Client: The target is a DUF930 domain-containing protein from Hyphomicrobiales, and the binder is a nanobody of 121 residues. Here are the two starting sequences, each numbered straight along its own chain.
Target: MVRTAVASIIAALILFSGPASASDKLQKHLEDILKRMDPATRLEQVCDAEAMKRINRDNRELRIDRSVVSAITEPRVKGDTLSGSGAAFRSRGKWYQYSFTCKATPDRLRVISFEYKVGHEIPEAQWSQHGLYQ
Starting nanobody: QVQLVESGGGLVQAGGSLRLSCAASGYDYRYKFMGWFRQAPGKEREGVAAMSSNGLSTLYADSVKGRFTISRDKGKNTVYLQMDSLKPEDTATYYCAAFVNFFFEGNADQWGQGTQVTVSS

Computed backbone of the complex, before any changes:
Amino acid sequence: MVRTAVASIIAALILFSGPASASDKLQKHLEDILKRMDPATRLEQVCDAEAMKRINRDNRELRIDRSVVSAITEPRVKGDTLSGSGAAFRSRGKWYQYSFTCKATPDRLRVISFEYKVGHEIPEAQWSQHGLYQ
Amino acid sequence: QVQLVESGGGLVQAGGSLRLSCAASGYDYRYKFMGWFRQAPGKEREGVAAMSSNGLSTLYADSVKGRFTISRDKGKNTVYLQMDSLKPEDTATYYCAAFVNFFFEGNADQWGQGTQVTVSS
């Protein structure tokens, strides 16, 4: 039985960042965690976080609970910009491809701009080869 | 799916050391972190240490910082946890974990079966 759980996202944040209870405290903890990462890792993580925030904000009906900017292919880095066409998000138990361009601040703790285009549902038969699970 | 196998647990006296190993089969580059969690009886599972897949970032819980060191083999899918200056409160089942996203999808995508560490006084 394969388990994926939204509650686990909260638990992992608590386990490494100490107590987080409000959205402001969560944002501060995100930045504190990002500061502990190398710049390359930080860029991917901050852009994944922004994708979740932005796509959910724009598409509340989708209730996206996961995003992986490198799901299908590794994104490209140019300066502080991460872009790619092989990202995926999970919406109500299904995975969808998306493309994106994410420009971060020089310290890569925040995102200056995030643009995306939602693509097609990824067939379940393809999930395992991309490390995608329900 | 990636499978994670822990080893190296055991019984050790307070002040002693242990080294845990976690071998990953079928490694997938999309897992951006590997690390260790622990759970003592009656307590919630807590994060201990994590390392980014490129090996350049390490993160530690405050309770183990300075005593525990996470590392990896070059070119292998094996992560280690060196535990020095062990205390009775470090007694727990230790789980290896792999993650795609650290802080939004922070529950591991893969868990090992766990290895017991017992620190006696």
């Amino acid at each position: 039985m394969v388990r994926t759980a939204v509650a686990s996202i909260i638990a992992a944040l608590i386990l490494f960042s100490g107590p987080a209870s409000a959205s402001d405290k969560l944002q501060k903890h995100l930045e504190d965690i990002l500061k502990r990462m190398d710049p390359a890792t930080r860029l991917e993580q901050v852009c994944d976080a922004e994708a979740m925030k932005r796509i959910n904000r724009d598409n509340r009906e989708l209730r996206i609970d996961r995003s992986v900017v490198s799901a299908i292919t590794e994104p490209r880095v140019k300066g502080d910009t991460l872009s790619g066409s092989g990202a995926a998000f999970r919406s109500r138990g299904k995975w969808y491809q998306y493309s994106f361009t994410c420009k971060a601040t020089p310290d890569r703790l925040r995102v200056i701009s995030f643009e995306y285009k939602v693509g097609h549902e990824i067939p379940e038969a393809q999930w395992s080869q991309h490390g995608l699970y329900q | 799916q990636v499978q994670l196998v822990e080893s190296g647990g055991g019984l050790v006296q307070a002040g002693g050391s242990l080294r845990l190993s976690c071998a990953a089969s079928g490694y997938d580059y999309r897992y951006k972190f590997m690390g260790w969690f622990r759970q003592a009886p009656g307590k919630e599972r807590e994060g201990v240490a994590a390392m980014s897949s490129n090996g350049l970032s390490t993160l530690y819980a405050d309770s183990v910082k300075g005593r525990f060191t996470i590392s990896r083999d070059k070119g292998k899918n094996t992560v280690y946890l060196q535990m020095d200056s062990l205390k009775p409160e470090d007694t727990a089942t230790y789980y290896c974990a792999a993650f795609v996203n650290f802080f939004f999808e922070g529950n591991a995508d893969q868990w090992g079966q766990g290895t017991q560490v017992t620190v006696s006084s």

Consultant: Everything said here about structures and effects is computed by a structural model and not measured, so treat it as likely but unverified.

Client: What does the site look like?

Consultant: The nanobody sits against two target helices, one carrying His29, Leu30, Ile33 and Arg36, the other running from Ala40 to Met52. Beside them lie the strand residues Asp65 to Val68 and the tail end from Ser128 to Tyr133. It is a mixed surface: greasy patches between the helices, acidic Asp38, Glu44, Asp48 and Glu74 around them, and basic Arg66 on the strand. In the starting model, the nanobody's CDR1 places Lys32 between Glu44 and Glu74, CDR2 places Ser57 and Asn54 at Asp38, and CDR3 pushes Phe102 and Phe103 into the greasy part, with Asp109 paired to Arg66.

Client: The first step is Ala50 to Gly, in CDR2. What does Ala50 do?

Consultant: It makes no steady contact with the target. Even so, the substitution is predicted to be harmful, and the starting design remains the working design. Gly50 touches nothing either, but the pose shifts and the nanobody's Arg30 loses its hydrogen bond to the backbone of target Gln129. Glycine is more flexible than alanine, which may loosen the loop, though the contacts don't settle the matter.

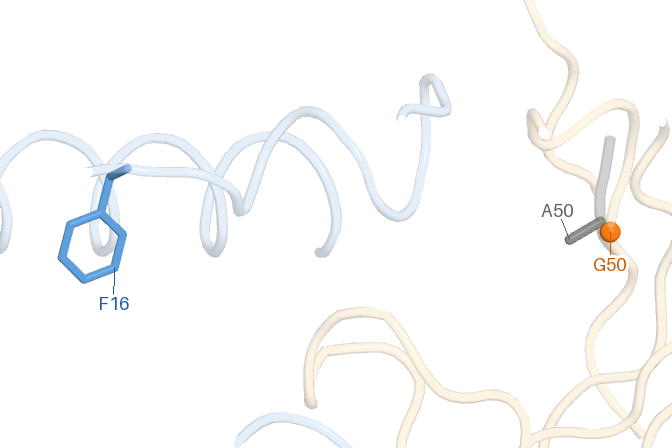
Ala50 to Gly, with the old side chain in gray, the new one in orange and the target's Phe16 in blue. Here and below, any dashes link polar atoms that lie close in one sampled model; the text goes by what most predictions agree on, which may be fewer bonds.

Client: Next is Phe103 to Arg, in CDR3.

Consultant: Phe103 packs against Leu30, Leu34, Met37, Gln45 and Ala49 of the target, at the heart of the greasy patch. Replacing it is predicted to destabilize the complex, so the substitution is dropped. Arg103 ends up near the target's Arg66, which carries the same charge, and Arg30 again loses its bond to the Gln129 backbone. The likely reason is that a charged side chain can't replace an aromatic one among mostly nonpolar neighbors.

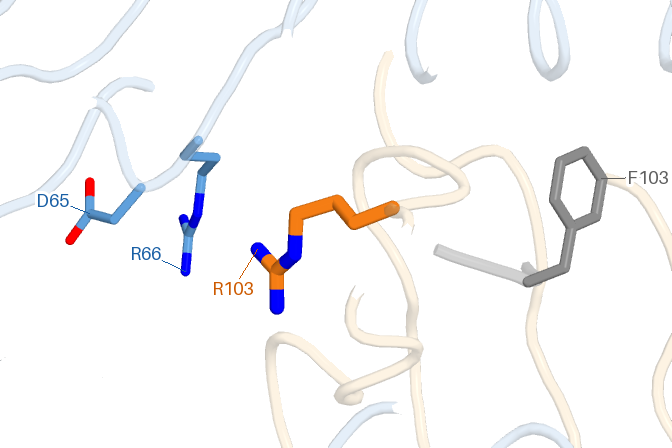
Phe103 to Arg, with the old binder laid onto the new pose and the target's Asp65 and Arg66 drawn.

Client: And its neighbor, Phe104 to Leu?

Consultant: Phe104 has only a marginal contact, with the target's Ile9. This substitution is predicted to be helpful, and Leu104 joins the working design. In a shifted pose, Leu104 packs against Arg66. Phe103 gives up Leu34 but reaches Asp48 and Met52, and the nanobody's Glu105 now packs against Ile33. Leucine is smaller than phenylalanine, which perhaps lets this stretch of the loop settle more closely.

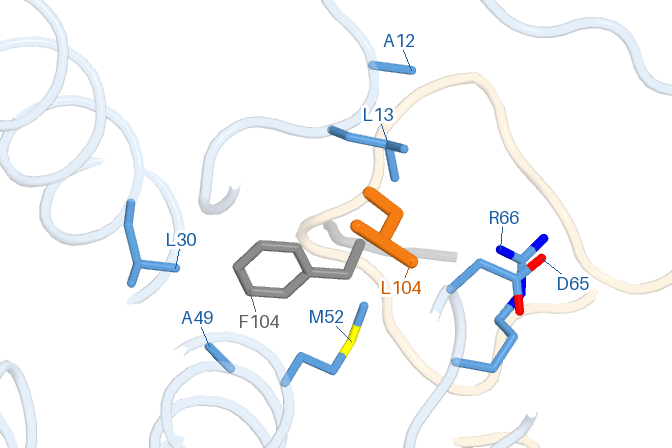
Phe104 to Leu, with the target's Ala12, Leu13, Leu30, Ala49, Met52, Asp65 and Arg66 drawn.

Client: The following step is Leu59 to Thr, at the edge of CDR2.

Consultant: Leu59 lies against the target's Arg36. The change is predicted to be very harmful, and Leu59 stays. With Thr59 the model can't place the nanobody with confidence, so there are no new contacts worth reading. Threonine is smaller and more polar than leucine, so lost hydrophobic packing is a reasonable guess.

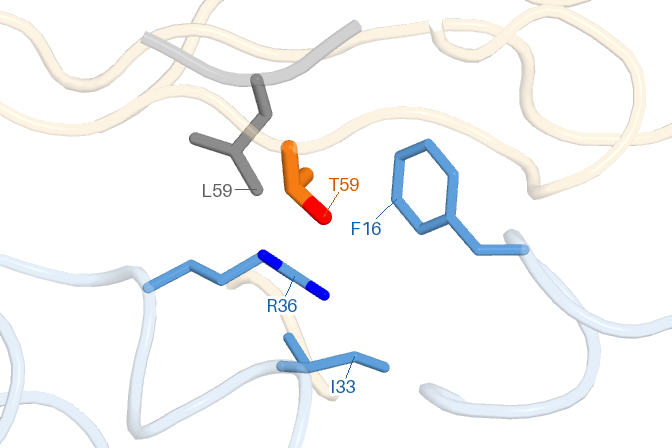
Leu59 to Thr, with the target's Phe16, Ile33 and Arg36 drawn.

Client: Staying in CDR2, what about Ser57 to Asp?

Consultant: Ser57 packs on Met37 and hydrogen-bonds to Asp38, both to its side chain and to its backbone. Putting aspartate there is predicted to destabilize the complex strongly, and the working design keeps serine. Once more, no trustworthy placement emerges. Aspartate is larger than serine and charged, and this tight contact with Asp38 probably suits neither feature.

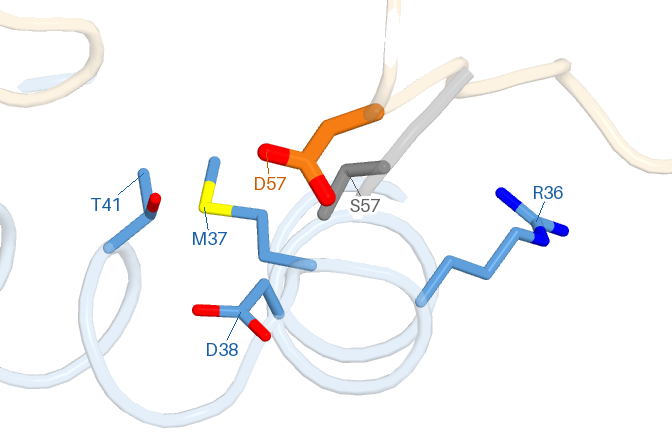
Ser57 to Asp, with the target's Arg36, Met37, Asp38 and Thr41 drawn.

Client: Phe103 to Arg comes up again, this time with Leu104 in place. Does the new background change the answer?

Consultant: Phe103 now packs against Leu30, Gln45, Asp48, Ala49 and Met52. The substitution is still predicted to be harmful, and by a larger margin than before, so phenylalanine stays. This time the model finds no reliable pose for Arg103. The earlier inference holds: a charged side chain is a poor stand-in for an aromatic one here.

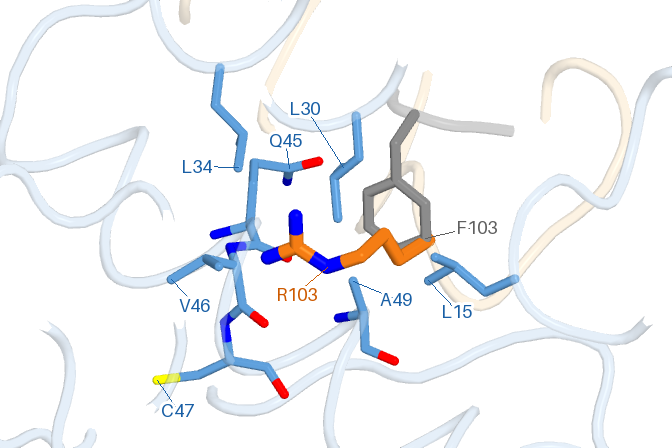
Phe103 to Arg, with the variant laid onto the earlier design's pose and the target's Leu15, Leu30, Leu34, Gln45, Val46, Cys47 and Ala49 drawn.

Client: Next is Asn101 to Asp, also in CDR3.

Consultant: Asn101 hydrogen-bonds to the backbone of the target's Ser67. Aspartate in its place is predicted to be very harmful, and the working design is unchanged. Asp101 does find contacts: it packs on Asp48 and Val68 and bonds to the backbone of Val69. But it also sits near Glu44 and Asp48, which share its negative charge. The pose shifts, Val100 loses its backbone bond to Gln45, and Phe103 lets go of Asp48 and Ala49. Adding a charge at this spot probably disturbs the loop around it.

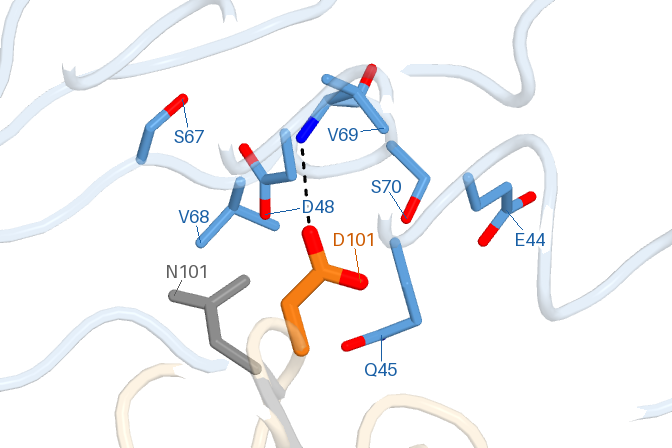
Asn101 to Asp, with the target's Glu44, Gln45, Asp48, Ser67, Val68, Val69 and Ser70 drawn.

Client: How does Phe102 to Tyr fare?

Consultant: Phe102 packs on Ile33 and Met37, and its backbone bonds to Gln45. The substitution is predicted to be harmless: about level with the working design, which keeps phenylalanine. Tyr102 makes the same contacts. Elsewhere Tyr31 gains packing on the target's Tyr133 and Phe33 on Gln45, while Asn107 loses a hydrogen bond to Arg66. Both side chains are aromatic and close in size, which fits the even result.

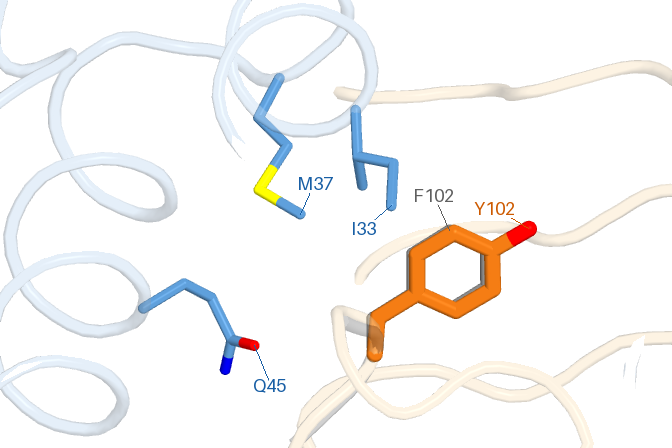
Phe102 to Tyr, with the target's Ile33, Met37 and Gln45 drawn.

Client: If a negative charge at 101 sits near acidic residues, what about a positive one, Asn101 to Lys?

Consultant: The starting point is the same hydrogen bond to the Ser67 backbone. Lysine, too, is predicted to destabilize the complex strongly, so asparagine remains. Yet Lys101 keeps that bond, packs on Asp48, Arg66 and Ser67, and forms a salt bridge with Asp48, while Lys32 gains one with Glu74. The cost shows at Phe103, which loses Leu30, Gln45 and Ala49 as the pose shifts. Charge of either sign seems unwelcome here, probably because it displaces the neighboring phenylalanine.

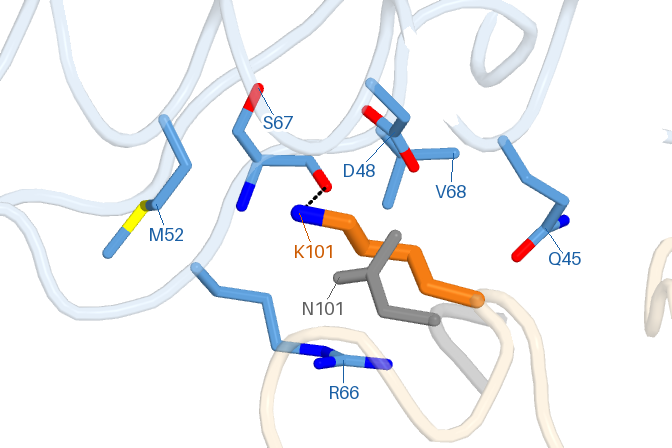
Asn101 to Lys, with the target's Gln45, Asp48, Met52, Arg66, Ser67 and Val68 drawn.

Client: Then a negative charge at 103: Phe103 to Glu.

Consultant: That phenylalanine still packs on Leu30, Gln45, Asp48, Ala49 and Met52. Losing it is again predicted to be very harmful, and the working design stands. Glu103 has just a fleeting contact with Ala7. Asn101 gains a bond to Asp48, Phe33 packs on Gln45 and Glu105 on Arg3, but Leu104 leaves Arg66, Glu105 leaves Ile33, and Val100 loses its backbone bond to Gln45. Since arginine and glutamate both fail in the model, the missing aromatic packing is a likelier cause than the sign of the charge.

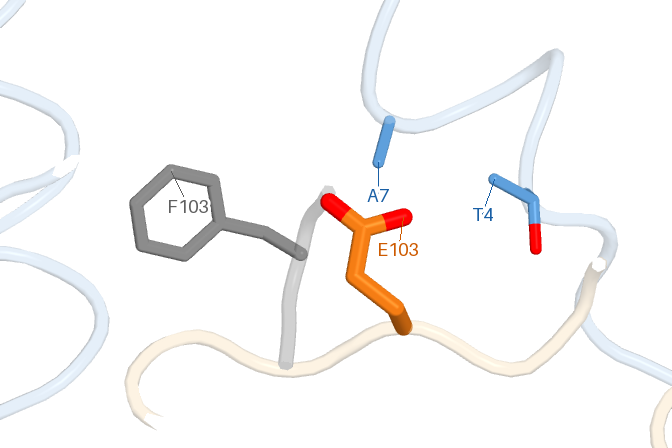
Phe103 to Glu, with the old binder laid onto the new pose and the target's Thr4 and Ala7 drawn.

Client: Further along CDR3, the next step is Asn107 to Asp.

Consultant: Asn107 bonds to the target's Arg66 through both its backbone and its side chain. The substitution is predicted to stabilize the complex, and Asp107 is carried forward. The backbone bond stays, and the side chain now forms a salt bridge with Arg66. Val100 also picks up packing on Tyr133. Aspartate is nearly the same size as asparagine but negatively charged, so the attraction to arginine likely accounts for the gain.

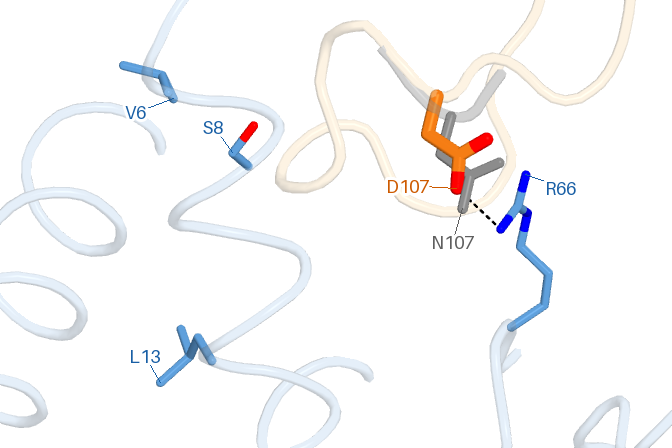
Asn107 to Asp, with the target's Val6, Ser8, Leu13 and Arg66 drawn.

Client: Now the reverse kind of swap, Glu105 to Gln.

Consultant: Glu105 hydrogen-bonds to His29 and packs on Ile33. Swapping it is predicted to be harmful, and glutamate stays in the working design. Gln105 holds no steady contact, and the pose shifts. Arg30 regains the Gln129 backbone, Lys32 pairs with Glu74 and Phe33 packs on Gln45, but Arg30 leaves Gly131, Lys32 loses Ser70 and Val100 loses Tyr133. The two side chains are similar in size, so the lost negative charge may matter, though the mixed changes leave room for doubt.

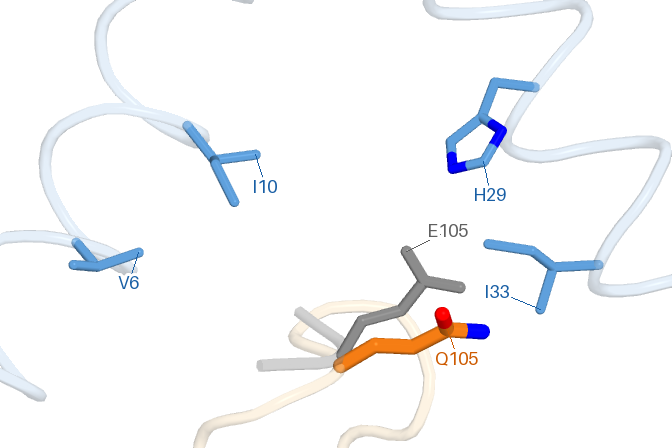
Glu105 to Gln, with the target's Val6, Ile10, His29 and Ile33 drawn.

Client: What about Val100 to Asn, near the start of CDR3?

Consultant: Val100 packs on Val68 and Tyr133, and its backbone bonds to Gln45. Asparagine is predicted to be helpful here, so the working design takes it on. Asn100 keeps the backbone bond and the packing on Val68 but loses Tyr133. The gains are in CDR1: Tyr31 bonds to the Gly131 backbone and packs on that glycine, and Lys32 pairs with Glu74. Against that, Arg30 leaves Gly131, Phe103 leaves Gln45 and Glu105 gives up His29. The new side chain's own contacts don't explain the improvement; the help may come through CDR1.

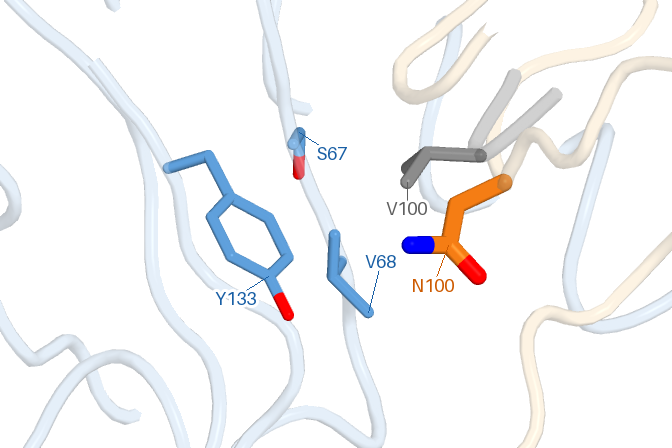
Val100 to Asn, with the target's Ser67, Val68 and Tyr133 drawn.

Client: Back to position 57, with Ser57 to Arg. Asp38 is acidic, after all.

Consultant: Ser57 still bonds to the side chain and backbone of Asp38. Despite the opposite charge, arginine is predicted to be very harmful, and serine stays. The model has no confident placement for this variant. Aspartate and arginine differ in sign but are both larger than serine and charged, so a small, neutral residue is probably what fits.

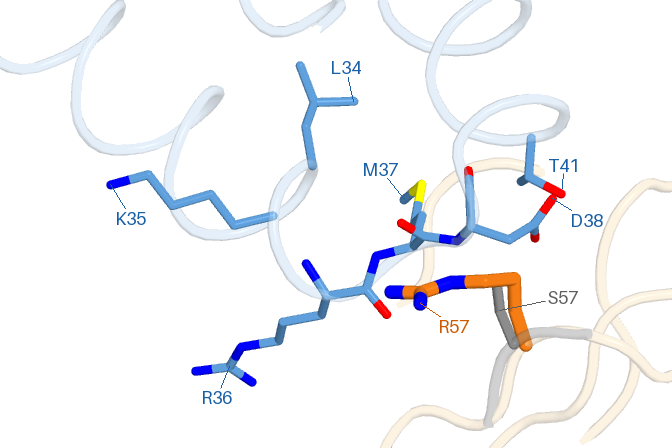
Ser57 to Arg, with the variant laid onto the earlier design's pose and the target's Leu34, Lys35, Arg36, Met37, Asp38 and Thr41 drawn.

Client: In CDR1, the next step is Tyr31 to Lys.

Consultant: Tyr31 bonds to the Gly131 backbone and packs on Gly131 and Tyr133. The substitution is predicted to destabilize the complex strongly, so tyrosine remains. Lys31 forms a salt bridge with Glu74, but neighboring Lys32 loses Glu44, Glu74 and Ser70. The pose shifts, bringing Tyr27 onto Leu132 and Tyr133 and pairing the backbones of Asp28 and Ser128. A second positive charge probably competes with Lys32 for the same acidic residue.

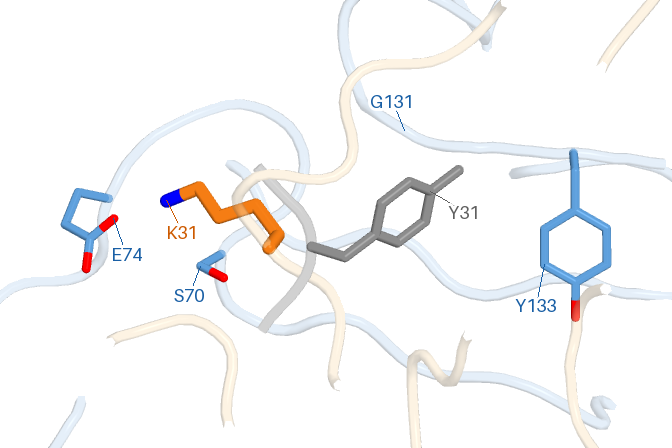
Tyr31 to Lys, with the target's Ser70, Glu74, Gly131 and Tyr133 drawn.

Client: And Asp28 to Thr, a little earlier in CDR1?

Consultant: Asp28 has no steady contact with the target. Replacing it is predicted to make next to no difference, and the working design keeps aspartate. Thr28 touches nothing either, although Arg30 gains packing on His130 and Gly131. A residue that stays clear of the target can plausibly change without much effect.

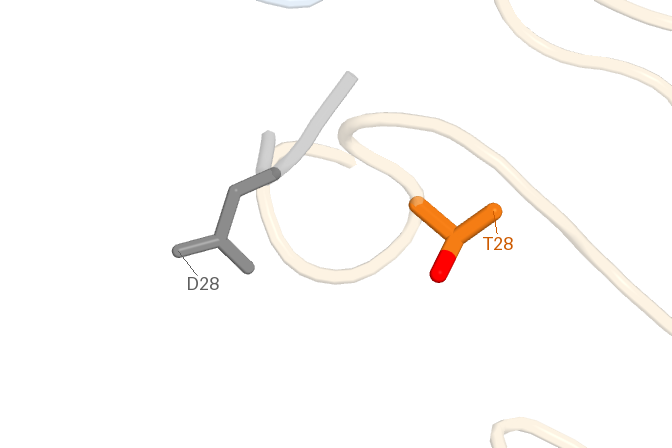
Asp28 to Thr, with the old binder laid onto the new pose and no target residue close enough to be drawn.

Client: Tyr31 returns, now as Tyr31 to Gln.

Consultant: The tyrosine has the same contacts as before: the Gly131 backbone, plus packing on Gly131 and Tyr133. Glutamine is predicted to be harmless, neither better nor worse overall, and isn't adopted. Gln31 keeps the bond to the Gly131 backbone but loses the packing. Val2 moves onto Tyr133, Arg30 onto His130, and the Asp107 backbone bonds to Arg66. Glutamine is polar but uncharged, so it probably leaves Lys32 undisturbed, unlike lysine.

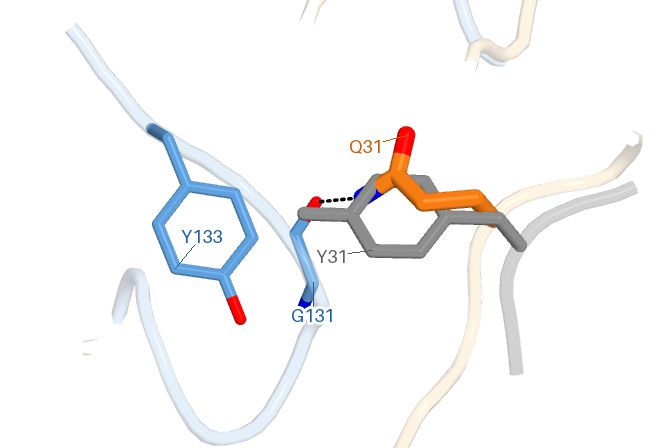
Tyr31 to Gln, with the target's Gly131 and Tyr133 drawn.

Client: What does Tyr29 to Asn do?

Consultant: Tyr29 packs on His130 and Gly131. Its replacement is predicted to be neutral, and the working design stays as it is. Asn29 has no steady contact, and Tyr31 loses Gly131 as well. Arg30 partly fills in, bonding to the Gln129 backbone and packing on His130, which may offset the loss.

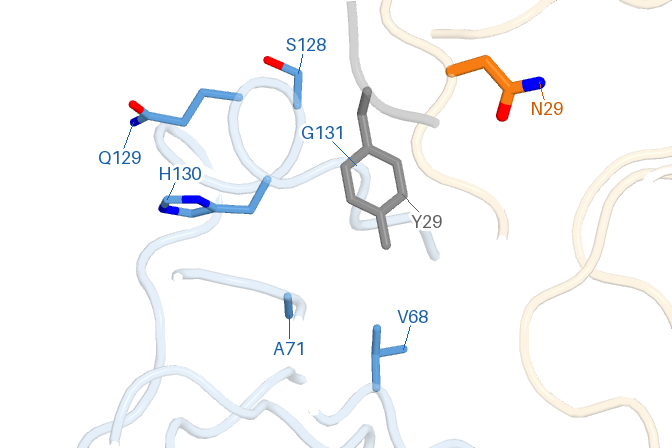
Tyr29 to Asn, with the target's Val68, Ala71, Ser128, Gln129, His130 and Gly131 drawn.

Client: Where does that leave the working design?

Consultant: That was the last step. The best design carries three substitutions, Phe104 to Leu, Asn107 to Asp and Val100 to Asn, and is predicted to be far better than the start, with a confident interface.
Final nanobody: QVQLVESGGGLVQAGGSLRLSCAASGYDYRYKFMGWFRQAPGKEREGVAAMSSNGLSTLYADSVKGRFTISRDKGKNTVYLQMDSLKPEDTATYYCAAFNNFFLEGDADQWGQGTQVTVSS

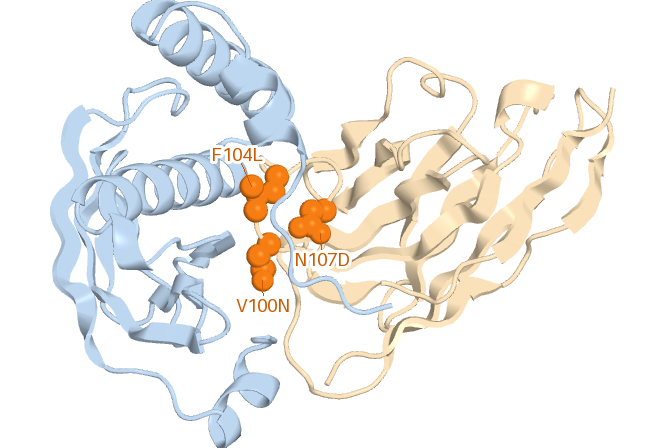
The whole final complex, with the target in pale blue, the binder in pale orange and the side chains that differ from the start as orange spheres.

Client: So what does this target want from a binder?

Consultant: The predictions favor a CDR3 that carries most of the load. Position 103 wants a large aromatic side chain between the helices; both charged replacements fail in the model, while other nonpolar ones are untried. Position 102 accepts either phenylalanine or tyrosine. Leucine is favored over phenylalanine at 104, and asparagine over valine at 100, though the reasons there are less clear.

Client: And the charges?

Consultant: Arg66 favors acidic partners: Asp107 helps in the model, and Asp109 makes a salt bridge too, though it is never varied. Glutamate is favored over glutamine at 105. Asn101 is best left neutral, since either charge is predicted to upset Phe103. In CDR2, Ser57 should stay small and uncharged against Asp38, Leu59 should stay greasy rather than become threonine, and Ala50 is favored over glycine even without touching the target.

Client: That leaves CDR1.

Consultant: Lys32 serves Glu44 and Glu74, but it is never varied, so its importance is inferred from its contacts. Positions 28, 29 and 31 tolerate the polar, uncharged replacements tried, while a lysine at 31 is predicted to be very harmful. The general caution is that a new salt bridge isn't enough: Lys101 and Lys31 each gain one, and both are predicted to weaken the complex by disturbing a neighbor.